The binder covered a patch of the bacterial UPF0235 protein azo3464 where two helices lie beside a short strand and its adjoining loop. Phenylalanine, leucine and alanine side chains made part of this surface hydrophobic, while acidic residues, arginines and a glutamine supplied polar groups around them.

Target sequence: MADWVREAADGSLTLTLHIQPGARQTGFAGLHGEAMKIRLAAPPVDGKANAALCAFLADFCEVPKSAVTLVSGETSRAKRVRVETKTPGLAGRLRALG

The starting binder was a helical miniprotein of 85 residues: SPVEIAIRLIEEVIKRSPRPSTRTKRRILEEGAEREGLPDDPEVRRVVLIYLSVSTSKGVSRREFLENALRMMPGNPAVREAYRQ

Folding the sequences together gives this model.
């Protein structure tokens, strides 16, 4: 069972992602191995793609952008992102995607 | 079908102006599902979440939503029929 969503004791989530920039439309694209694939409508410039990813996740998770932190993979398609949240059920909502 | 009804609710949200935030879209769809008596159905939940996931600052078209839905739910008859239309 691939579990791209990991819950920490403090309620934060860590997401394991595979990123495909240069797409027409941003969105989740289903499981890719142990990761959730996200297509990004952003240029393949690391700073802009990373900013677009964090903005997308903040919007989907309904948290401020400051609550979304790139933990690893700044220059890699394989990324891990932390989401600080107090929203009950968010992990389950994310897991329903994949 | 429940998924067909959910797609119609989504289509109504897509047509709204100004474009609502993701939080507002979720609440509108939850209210619509309750009004329609939609069951707590995994496929209904998934198609709604797929729609919410394709949010952009410019919004999402019906075609763009359905392309994503078909990619993630390829065997669903309501999604296939909506995409064909």
């Amino acid at each position: 069972m691939a579990d791209w969503v990991r819950e920490a004791a403090d309620g934060s989530l860590t997401l394991t992602l595979h990123i495909q920039p240069g797409a027409r439309q941003t969105g989740f694209a289903g499981l890719h191995g142990e990761a959730m694939k996200i297509r990004l409508a952003a240029p393949p410039v690391d700073g802009k793609a990373n900013a677009a990813l964090c903005a997308f996740l903040a919007d989907f998770c309904e948290v401020p952008k400051s609550a979304v932190t790139l933990v690893s993979g700044e220059t890699s398609r394989a990324k891990r992102v932390r989401v600080e949240t107090k929203t009950p059920g968010l992990a389950g909502r994310l897991r329903a995607l994949g | 079908s429940p998924v067909e009804i959910a797609i119609r609710l989504i289509e109504e949200v897509i047509k709204r102006s100004p474009r609502p935030s993701t939080r507002t879209k979720r609440r509108i769809l939850e209210e619509g599902a309750e009004r329609e008596g939609l069951p707590d159905d995994p496929e209904v939940r998934r198609v709604v979440l797929i729609y919410l996931s394709v949010s952009t600052s410019k919004g999402v078209s019906r075609r763009e939503f359905l392309e994503n839905a078909l990619r993630m739910m390829p065997g669903n008859p309501a999604v296939r029929e909506a995409y064909r239309q």

The structures and binding effects described here all came from computer prediction, and none was measured at the bench.

At the start, the binder's second helix faced the target's acidic residues, with Thr22 hydrogen bonded to target Asp59 and both Arg23 and Arg26 paired with target Glu62. From the third helix, Leu49 lay against target Arg93 and Leu97, Ser53 lay against target Phe28 and Phe60, and Arg46 reached the backbone of target Ala96. Met72, on the fourth helix, rested on target Phe28, Ala29 and Leu97. Each trial mutated the binder and was compared with the parent sequence, meaning the best design up to that point.

Trial 1 changed arginine 26 to phenylalanine, which was predicted to impair binding. The arginine had formed a salt bridge with target Glu62, although it also sat near the positive charge of target Arg93. The variant could not be placed on the target with confidence. An aromatic ring removes the repulsion but cannot pair with a carboxylate, so the salt bridge was probably worth more than the repulsion cost. The arginine stayed.

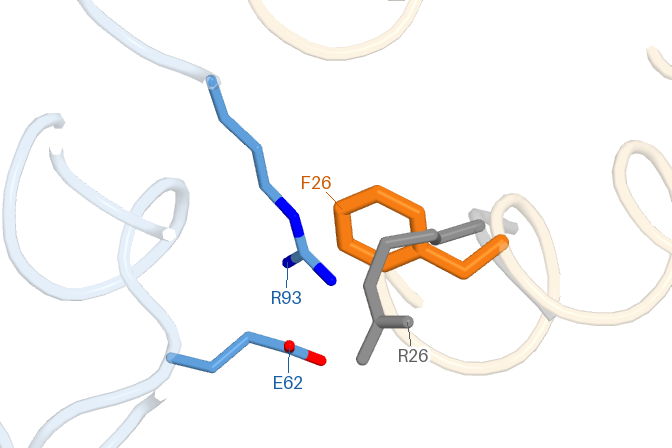
Binder arginine 26 to phenylalanine near target Glu62 and Arg93, with the old side chain in gray, the new one in orange and target residues in blue. Only one of the repeated predictions is pictured each time, with dashes for its possible hydrogen bonds; the text counts only contacts that most of the models share.

In trial 2, arginine 19 to glycine was superior by the score. This residue sat in the loop before the second helix, and neither side chain touched the target consistently, so contacts did not explain the gain. Glycine allows backbone angles that other residues find difficult and may have suited the loop. The mutation entered the parent sequence.

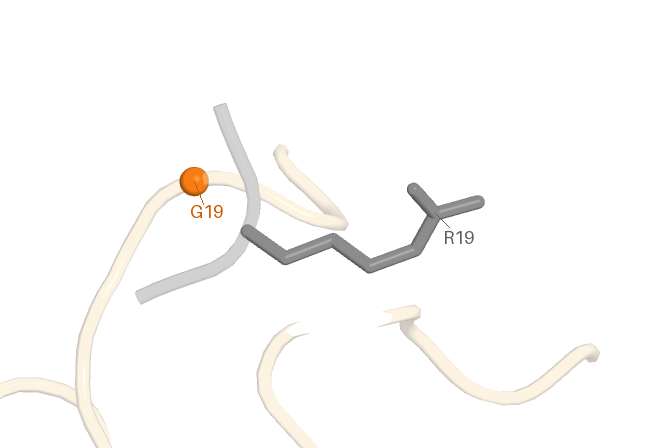
Binder arginine 19 to glycine, with no target residue near enough to draw.

Trial 3 combined valine 54 to proline with arginine 71 to glutamate, and predicted binding was greatly reduced. In the parent sequence, Val54 only grazed target Thr26 and Gly27, while Arg71 lay near the like charge of target Arg39. No reliable complex emerged for the variant. Glutamate could in principle complement that target arginine, whereas proline lacks a backbone NH and could have distorted the third helix. Neither mutation was tested alone, so the blame could not be assigned, and both were dropped.

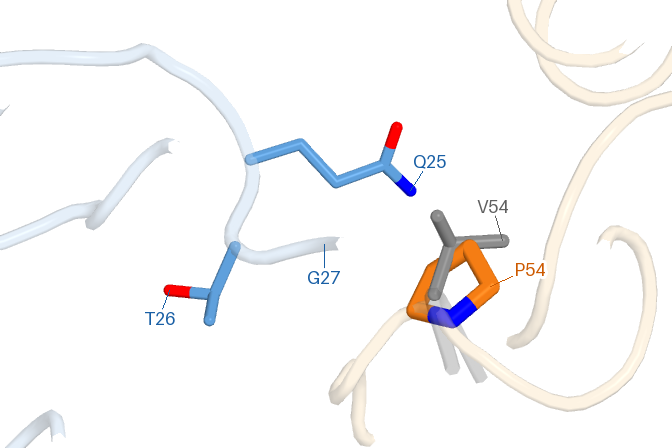
Binder valine 54 to proline beside target Gln25, Thr26 and Gly27.

Methionine 72 to phenylalanine, in trial 4, was inferior by the score. The ring kept the methionine's contacts with target Ala29 and Leu97 but exchanged target Phe28 for Gly30. Elsewhere, binder Thr22 gained packing against target Asp59, but binder Leu49 lost target Phe60 and Leu97, and binder Ser53 lost target Phe56. A rigid ring may have fitted less well than the flexible methionine and eased the third helix away from the hydrophobic patch. Methionine was retained.

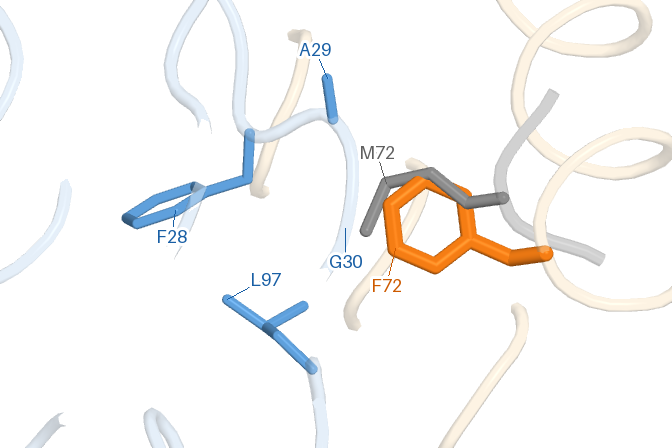
Binder methionine 72 to phenylalanine among target Phe28, Ala29, Gly30 and Leu97.

Trial 5 changed leucine 49 to phenylalanine and was expected to reduce affinity sharply. The leucine had nestled against target Phe60, Arg93 and Leu97, bridging the two target helices. With phenylalanine, the prediction settled on no dependable binding position. Both side chains are hydrophobic, which suggested a problem of size or shape in a space that leucine already filled. The mutation was discarded.

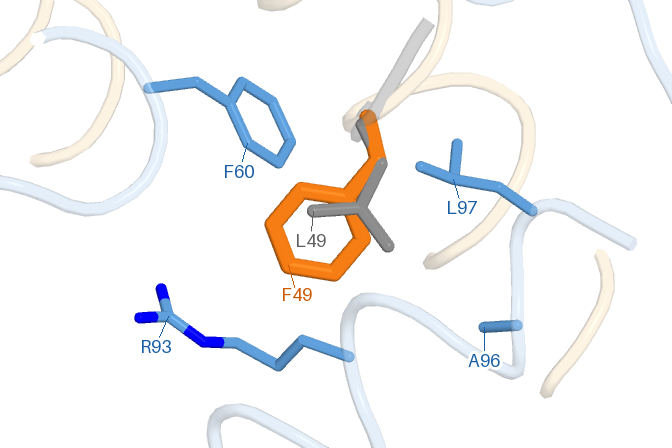
Binder leucine 49 to phenylalanine with target Phe60, Arg93, Ala96 and Leu97.

With leucine 52 to lysine in trial 6, predicted binding was again much reduced. Leu52, one helical turn beyond binder Leu49, had only brushed target Phe60, yet the variant had no trustworthy docked structure. So light a contact hardly accounted for the loss. Lysine may have put a charge at the edge of the hydrophobic patch, near target Arg93, or disturbed the binder's own packing. Leucine remained.

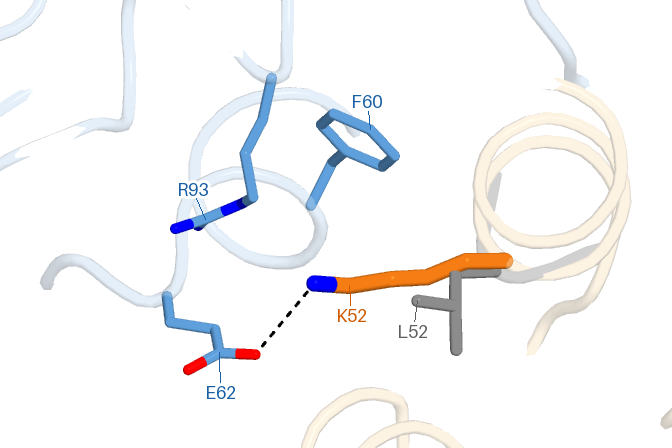
Binder leucine 52 to lysine near target Phe60, Glu62 and Arg93.

Trial 7, threonine 56 to serine, was predicted to improve binding. The threonine, on the third helix, had made no lasting contact, whereas the serine packed against target Phe56 and hydrogen bonded to target Asp59. Binder Ser53 gave up its own contact with target Phe56 and gained a hydrogen bond to the backbone of target Phe28. Serine keeps the hydroxyl of threonine without the methyl branch, which plausibly let it approach the aspartate more closely. Ser56 was carried forward.

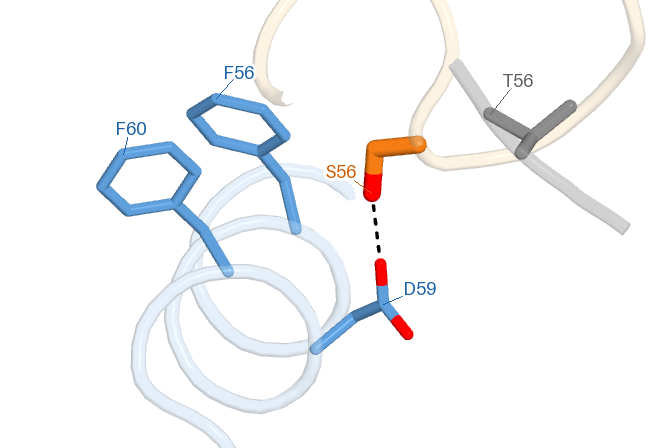
Binder threonine 56 to serine facing target Phe56, Asp59 and Phe60.

Arginine 45 to tryptophan followed in trial 8 and was inferior by the score. The arginine, early in the third helix, had lightly touched target Ala96, and the tryptophan instead lay against target Arg93. Binder Arg23 gained a salt bridge with target Glu62, while binder Met72 lost contact with target Gly30. These exchanges did not clearly explain the result, although an indole next to an arginine can be a favorable pairing and here brought no net benefit. The parent sequence stood.

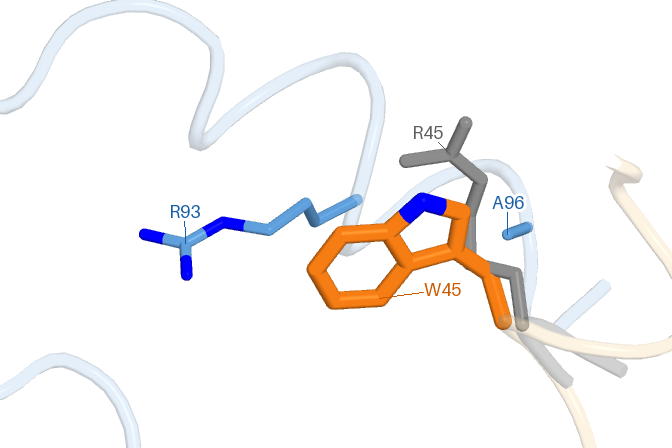
Binder arginine 45 to tryptophan beside target Arg93 and Ala96.

Trial 9 changed arginine 46 to leucine, which was predicted to impair binding severely. The arginine had hydrogen bonded to the backbone of target Ala96, near the end of a target helix, where exposed carbonyls tend to welcome a positive donor. The leucine variant could not be docked with any certainty. A short, nonpolar side chain was probably a poor match for that polar spot, and it was not kept.

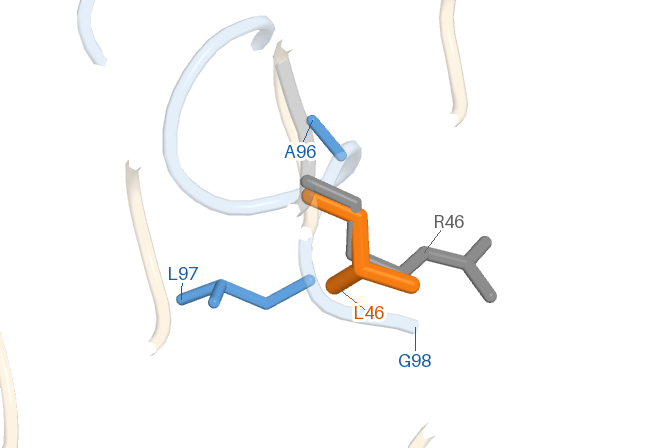
Binder arginine 46 to leucine, with the variant laid onto the earlier design's pose, near target Ala96, Leu97 and Gly98.

In trial 10, threonine 22 to alanine was far inferior by the score. Alanine still touched target Asp59 but had no hydroxyl to hydrogen bond with it. The third helix also rearranged its contacts. Binder Val54 met target Gln25, and binder Ser55 packed on target Phe56 and formed a backbone hydrogen bond with target Thr26. Meanwhile binder Leu49 lost target Leu97, binder Ser53 lost its bond to target Phe28, and binder Ser56 lost target Phe56. The threonine hydroxyl seemed to help hold the binder in register, and it was retained.

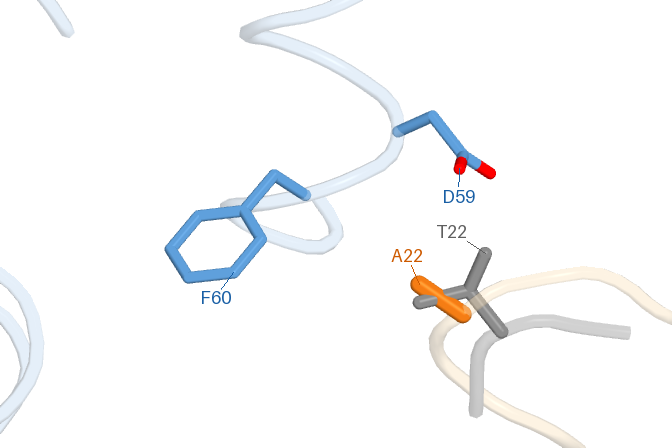
Binder threonine 22 to alanine next to target Asp59 and Phe60.

Trial 11 paired arginine 46 to glutamine with methionine 72 to phenylalanine, and predicted binding was reduced. Glutamine did not maintain the bond to target Ala96, and phenylalanine only skimmed target Leu97, where methionine had covered target Phe28, Ala29 and Gly30. Binder Thr22 drew closer to target Asp59 and Phe60, but binder Ser53 lost target Phe60 and its bond to target Phe28, and binder Ser56 lost target Phe56. Phenylalanine had already scored poorly alone, so the glutamine's share was uncertain. The milder outcome than in trial 9 hinted that losing the Ala96 bond was not the leucine's only problem. Neither mutation was adopted.

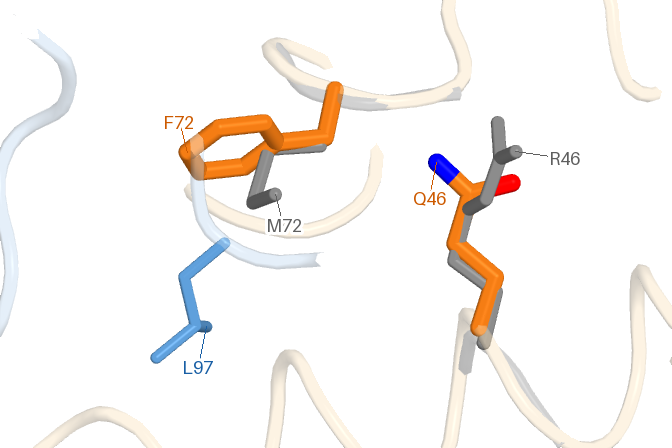
Binder methionine 72 to phenylalanine and arginine 46 to glutamine, with the old binder laid onto the new pose and target Leu97 drawn.

Proline 20 to alanine and glutamate 43 to aspartate, made together in trial 12, were expected to enhance affinity. Position 20 in the loop and position 43 in the third helix had no stable target contacts before or after. The one gain was a salt bridge between binder Arg23 and target Glu62. A subtle repositioning of the second helix was possible, but neither mutation could be credited separately. Both joined the parent sequence.

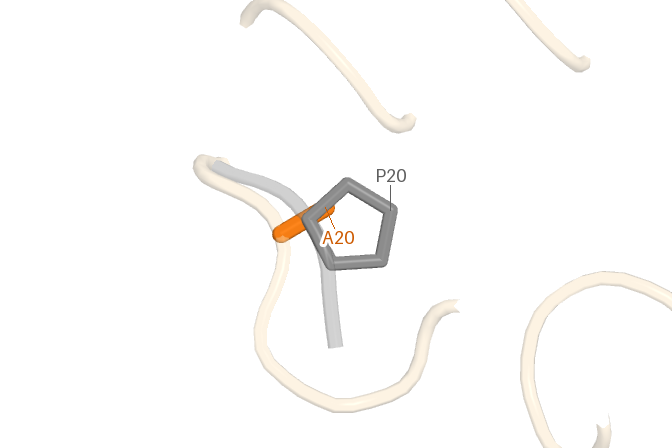
Binder proline 20 to alanine, with no target residue within drawing range.

Trial 13 combined serine 56 to asparagine with methionine 72 to glutamine and was far inferior by the score. Asparagine kept neither of the serine's contacts with target Phe56 and Asp59. Glutamine hydrogen bonded to the backbone of target Phe28 and still touched Ala29, but gave up the methionine's packing on target Phe28, Gly30 and Leu97. Binder Glu64 also lost packing against target Gln25. One new hydrogen bond apparently could not offset losses at two sites, and the pair was rejected.

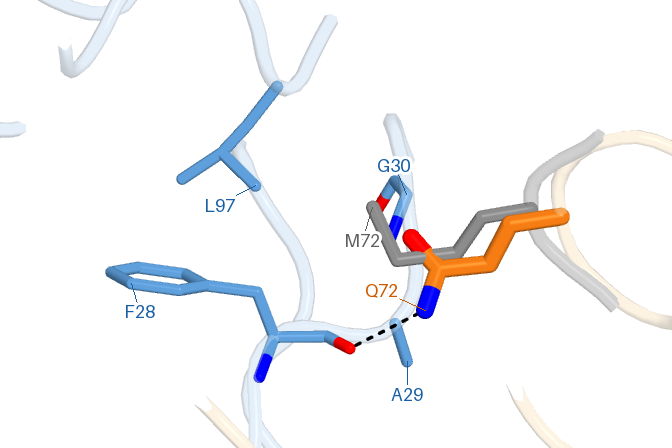
Binder methionine 72 to glutamine among target Phe28, Ala29, Gly30 and Leu97.

Trial 14 made serine 56 to lysine and methionine 72 to leucine, and this pair was predicted to impair binding greatly. Lysine found no consistent partner, despite the acidic target Asp59 nearby. Leucine held on to target Phe28 and Ala29 but missed Gly30 and Leu97, and binder Ser53 lost its backbone bond to target Phe28. The two effects could not be separated, though threonine, asparagine and lysine had now all missed the contacts that the smaller serine made. The parent sequence was left as it was.

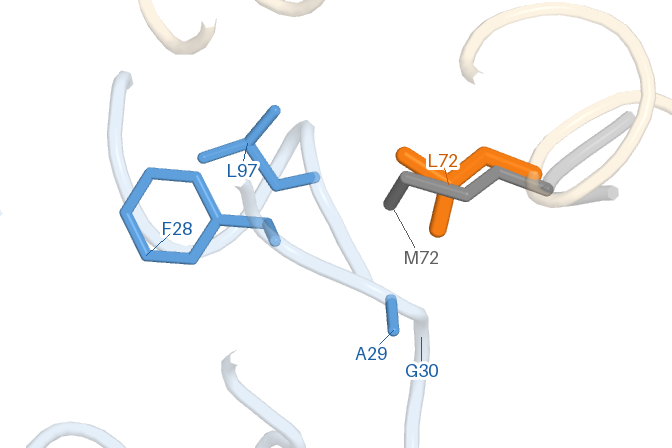
Binder methionine 72 to leucine with target Phe28, Ala29, Gly30 and Leu97.

For glycine 59 to proline in trial 15, predicted binding was improved. This binder position lay in the loop between the third and fourth helices and engaged the target in neither form, so contacts offered no explanation. Proline restricts the backbone and may have steadied the link between two helices that both met the target. It was carried forward.

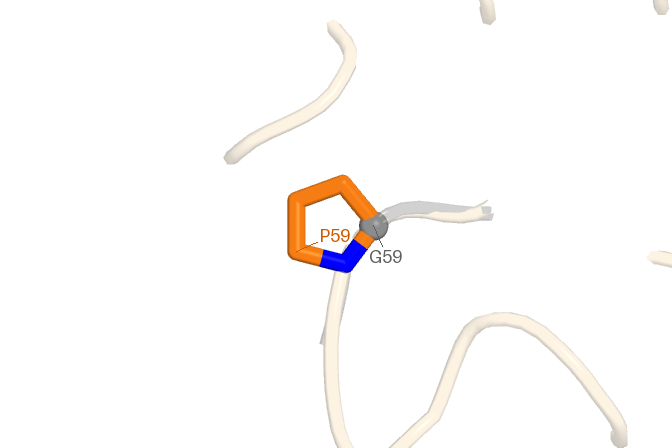
Binder glycine 59 to proline, with no target residue close enough to show.

Trial 16, asparagine 68 to glutamine, was expected to reduce affinity. From the fourth helix, the asparagine had hydrogen bonded to target Gln25. Glutamine, one methylene longer, bonded to the backbone of target Phe28 instead, while binder Val54 gained contact with target Gln25. The amide chemistry was the same, so the shorter reach and original partner probably suited this site better. Asparagine was kept.

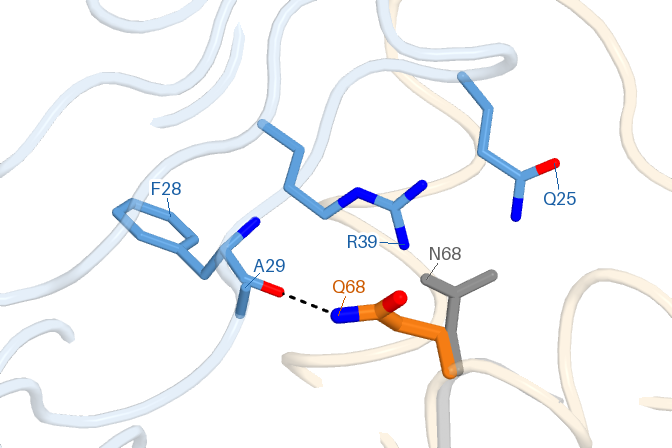
Binder asparagine 68 to glutamine near target Gln25, Phe28, Ala29 and Arg39.

After valine 44 to alanine in trial 17, predicted binding was essentially unchanged. Neither side chain at this third-helix position made a regular contact with the target, consistent with the small effect of trimming it. Valine stayed in the parent sequence.

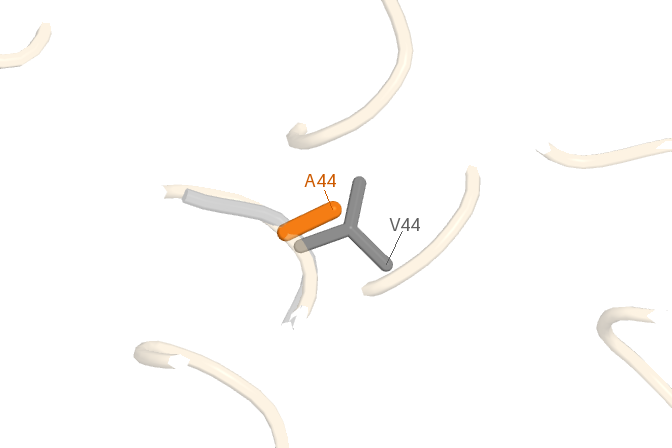
Binder valine 44 to alanine, with no target residue near enough to appear.

In trial 18, arginine 46 to proline was far inferior by the score. The arginine's hydrogen bond to the backbone of target Ala96 was again at stake, and the variant yielded no convincing complex. Like leucine, proline has no side-chain donor for that carbonyl, and it may also have strained the third helix. It was not adopted.

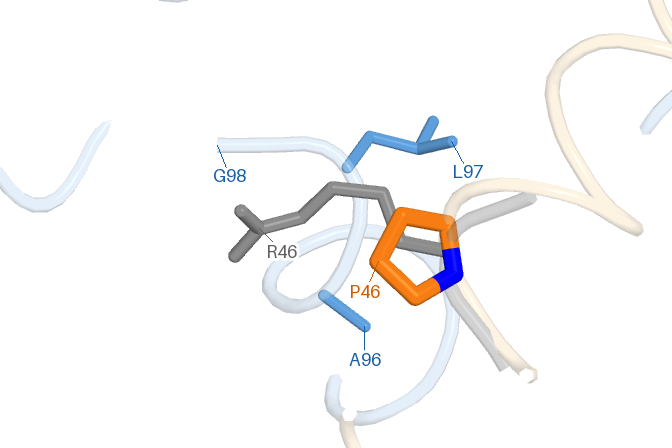
Binder arginine 46 to proline beside target Ala96, Leu97 and Gly98.

The best design overall was the parent sequence established in trial 15. It carried arginine 19 to glycine, proline 20 to alanine, glutamate 43 to aspartate, threonine 56 to serine and glycine 59 to proline. It was far superior to the starting binder by the score, and its interface was predicted with confidence.

Its sequence was: SPVEIAIRLIEEVIKRSPGASTRTKRRILEEGAEREGLPDDPDVRRVVLIYLSVSSSKPVSRREFLENALRMMPGNPAVREAYRQ

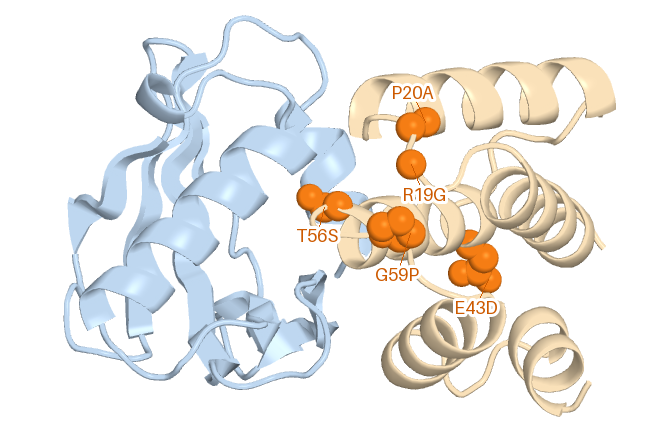
The whole final complex, with the target in pale blue, the binder in pale orange and side chains that differ from the start as orange spheres.

Taken together, the predictions favored a binder that covered the target's hydrophobic patch with moderately sized side chains. That meant leucine at binder position 49 against target Phe60, Arg93 and Leu97, leucine at 52 beside target Phe60, and flexible methionine at 72 over target Phe28 and Ala29. Binder Ser53, which was never varied, fitted against target Phe28 and Phe60 and bonded to the Phe28 backbone.

Around that patch, the predictions favored polar groups of the right length. Target Asp59 was served by the hydroxyls of binder Thr22 and Ser56, target Glu62 by binder Arg23 and Arg26, the backbone of target Ala96 by binder Arg46, and target Gln25 by binder Asn68 and Glu64. They disfavored aromatic replacements at binder positions 26, 45, 49 and 72, lysine at 52, a longer amide at 68, and nonpolar residues at 22 or 46. Of the mutations retained, only Ser56 touched the target directly, so the predictions also favored keeping these anchors intact while adjusting the loops that support them.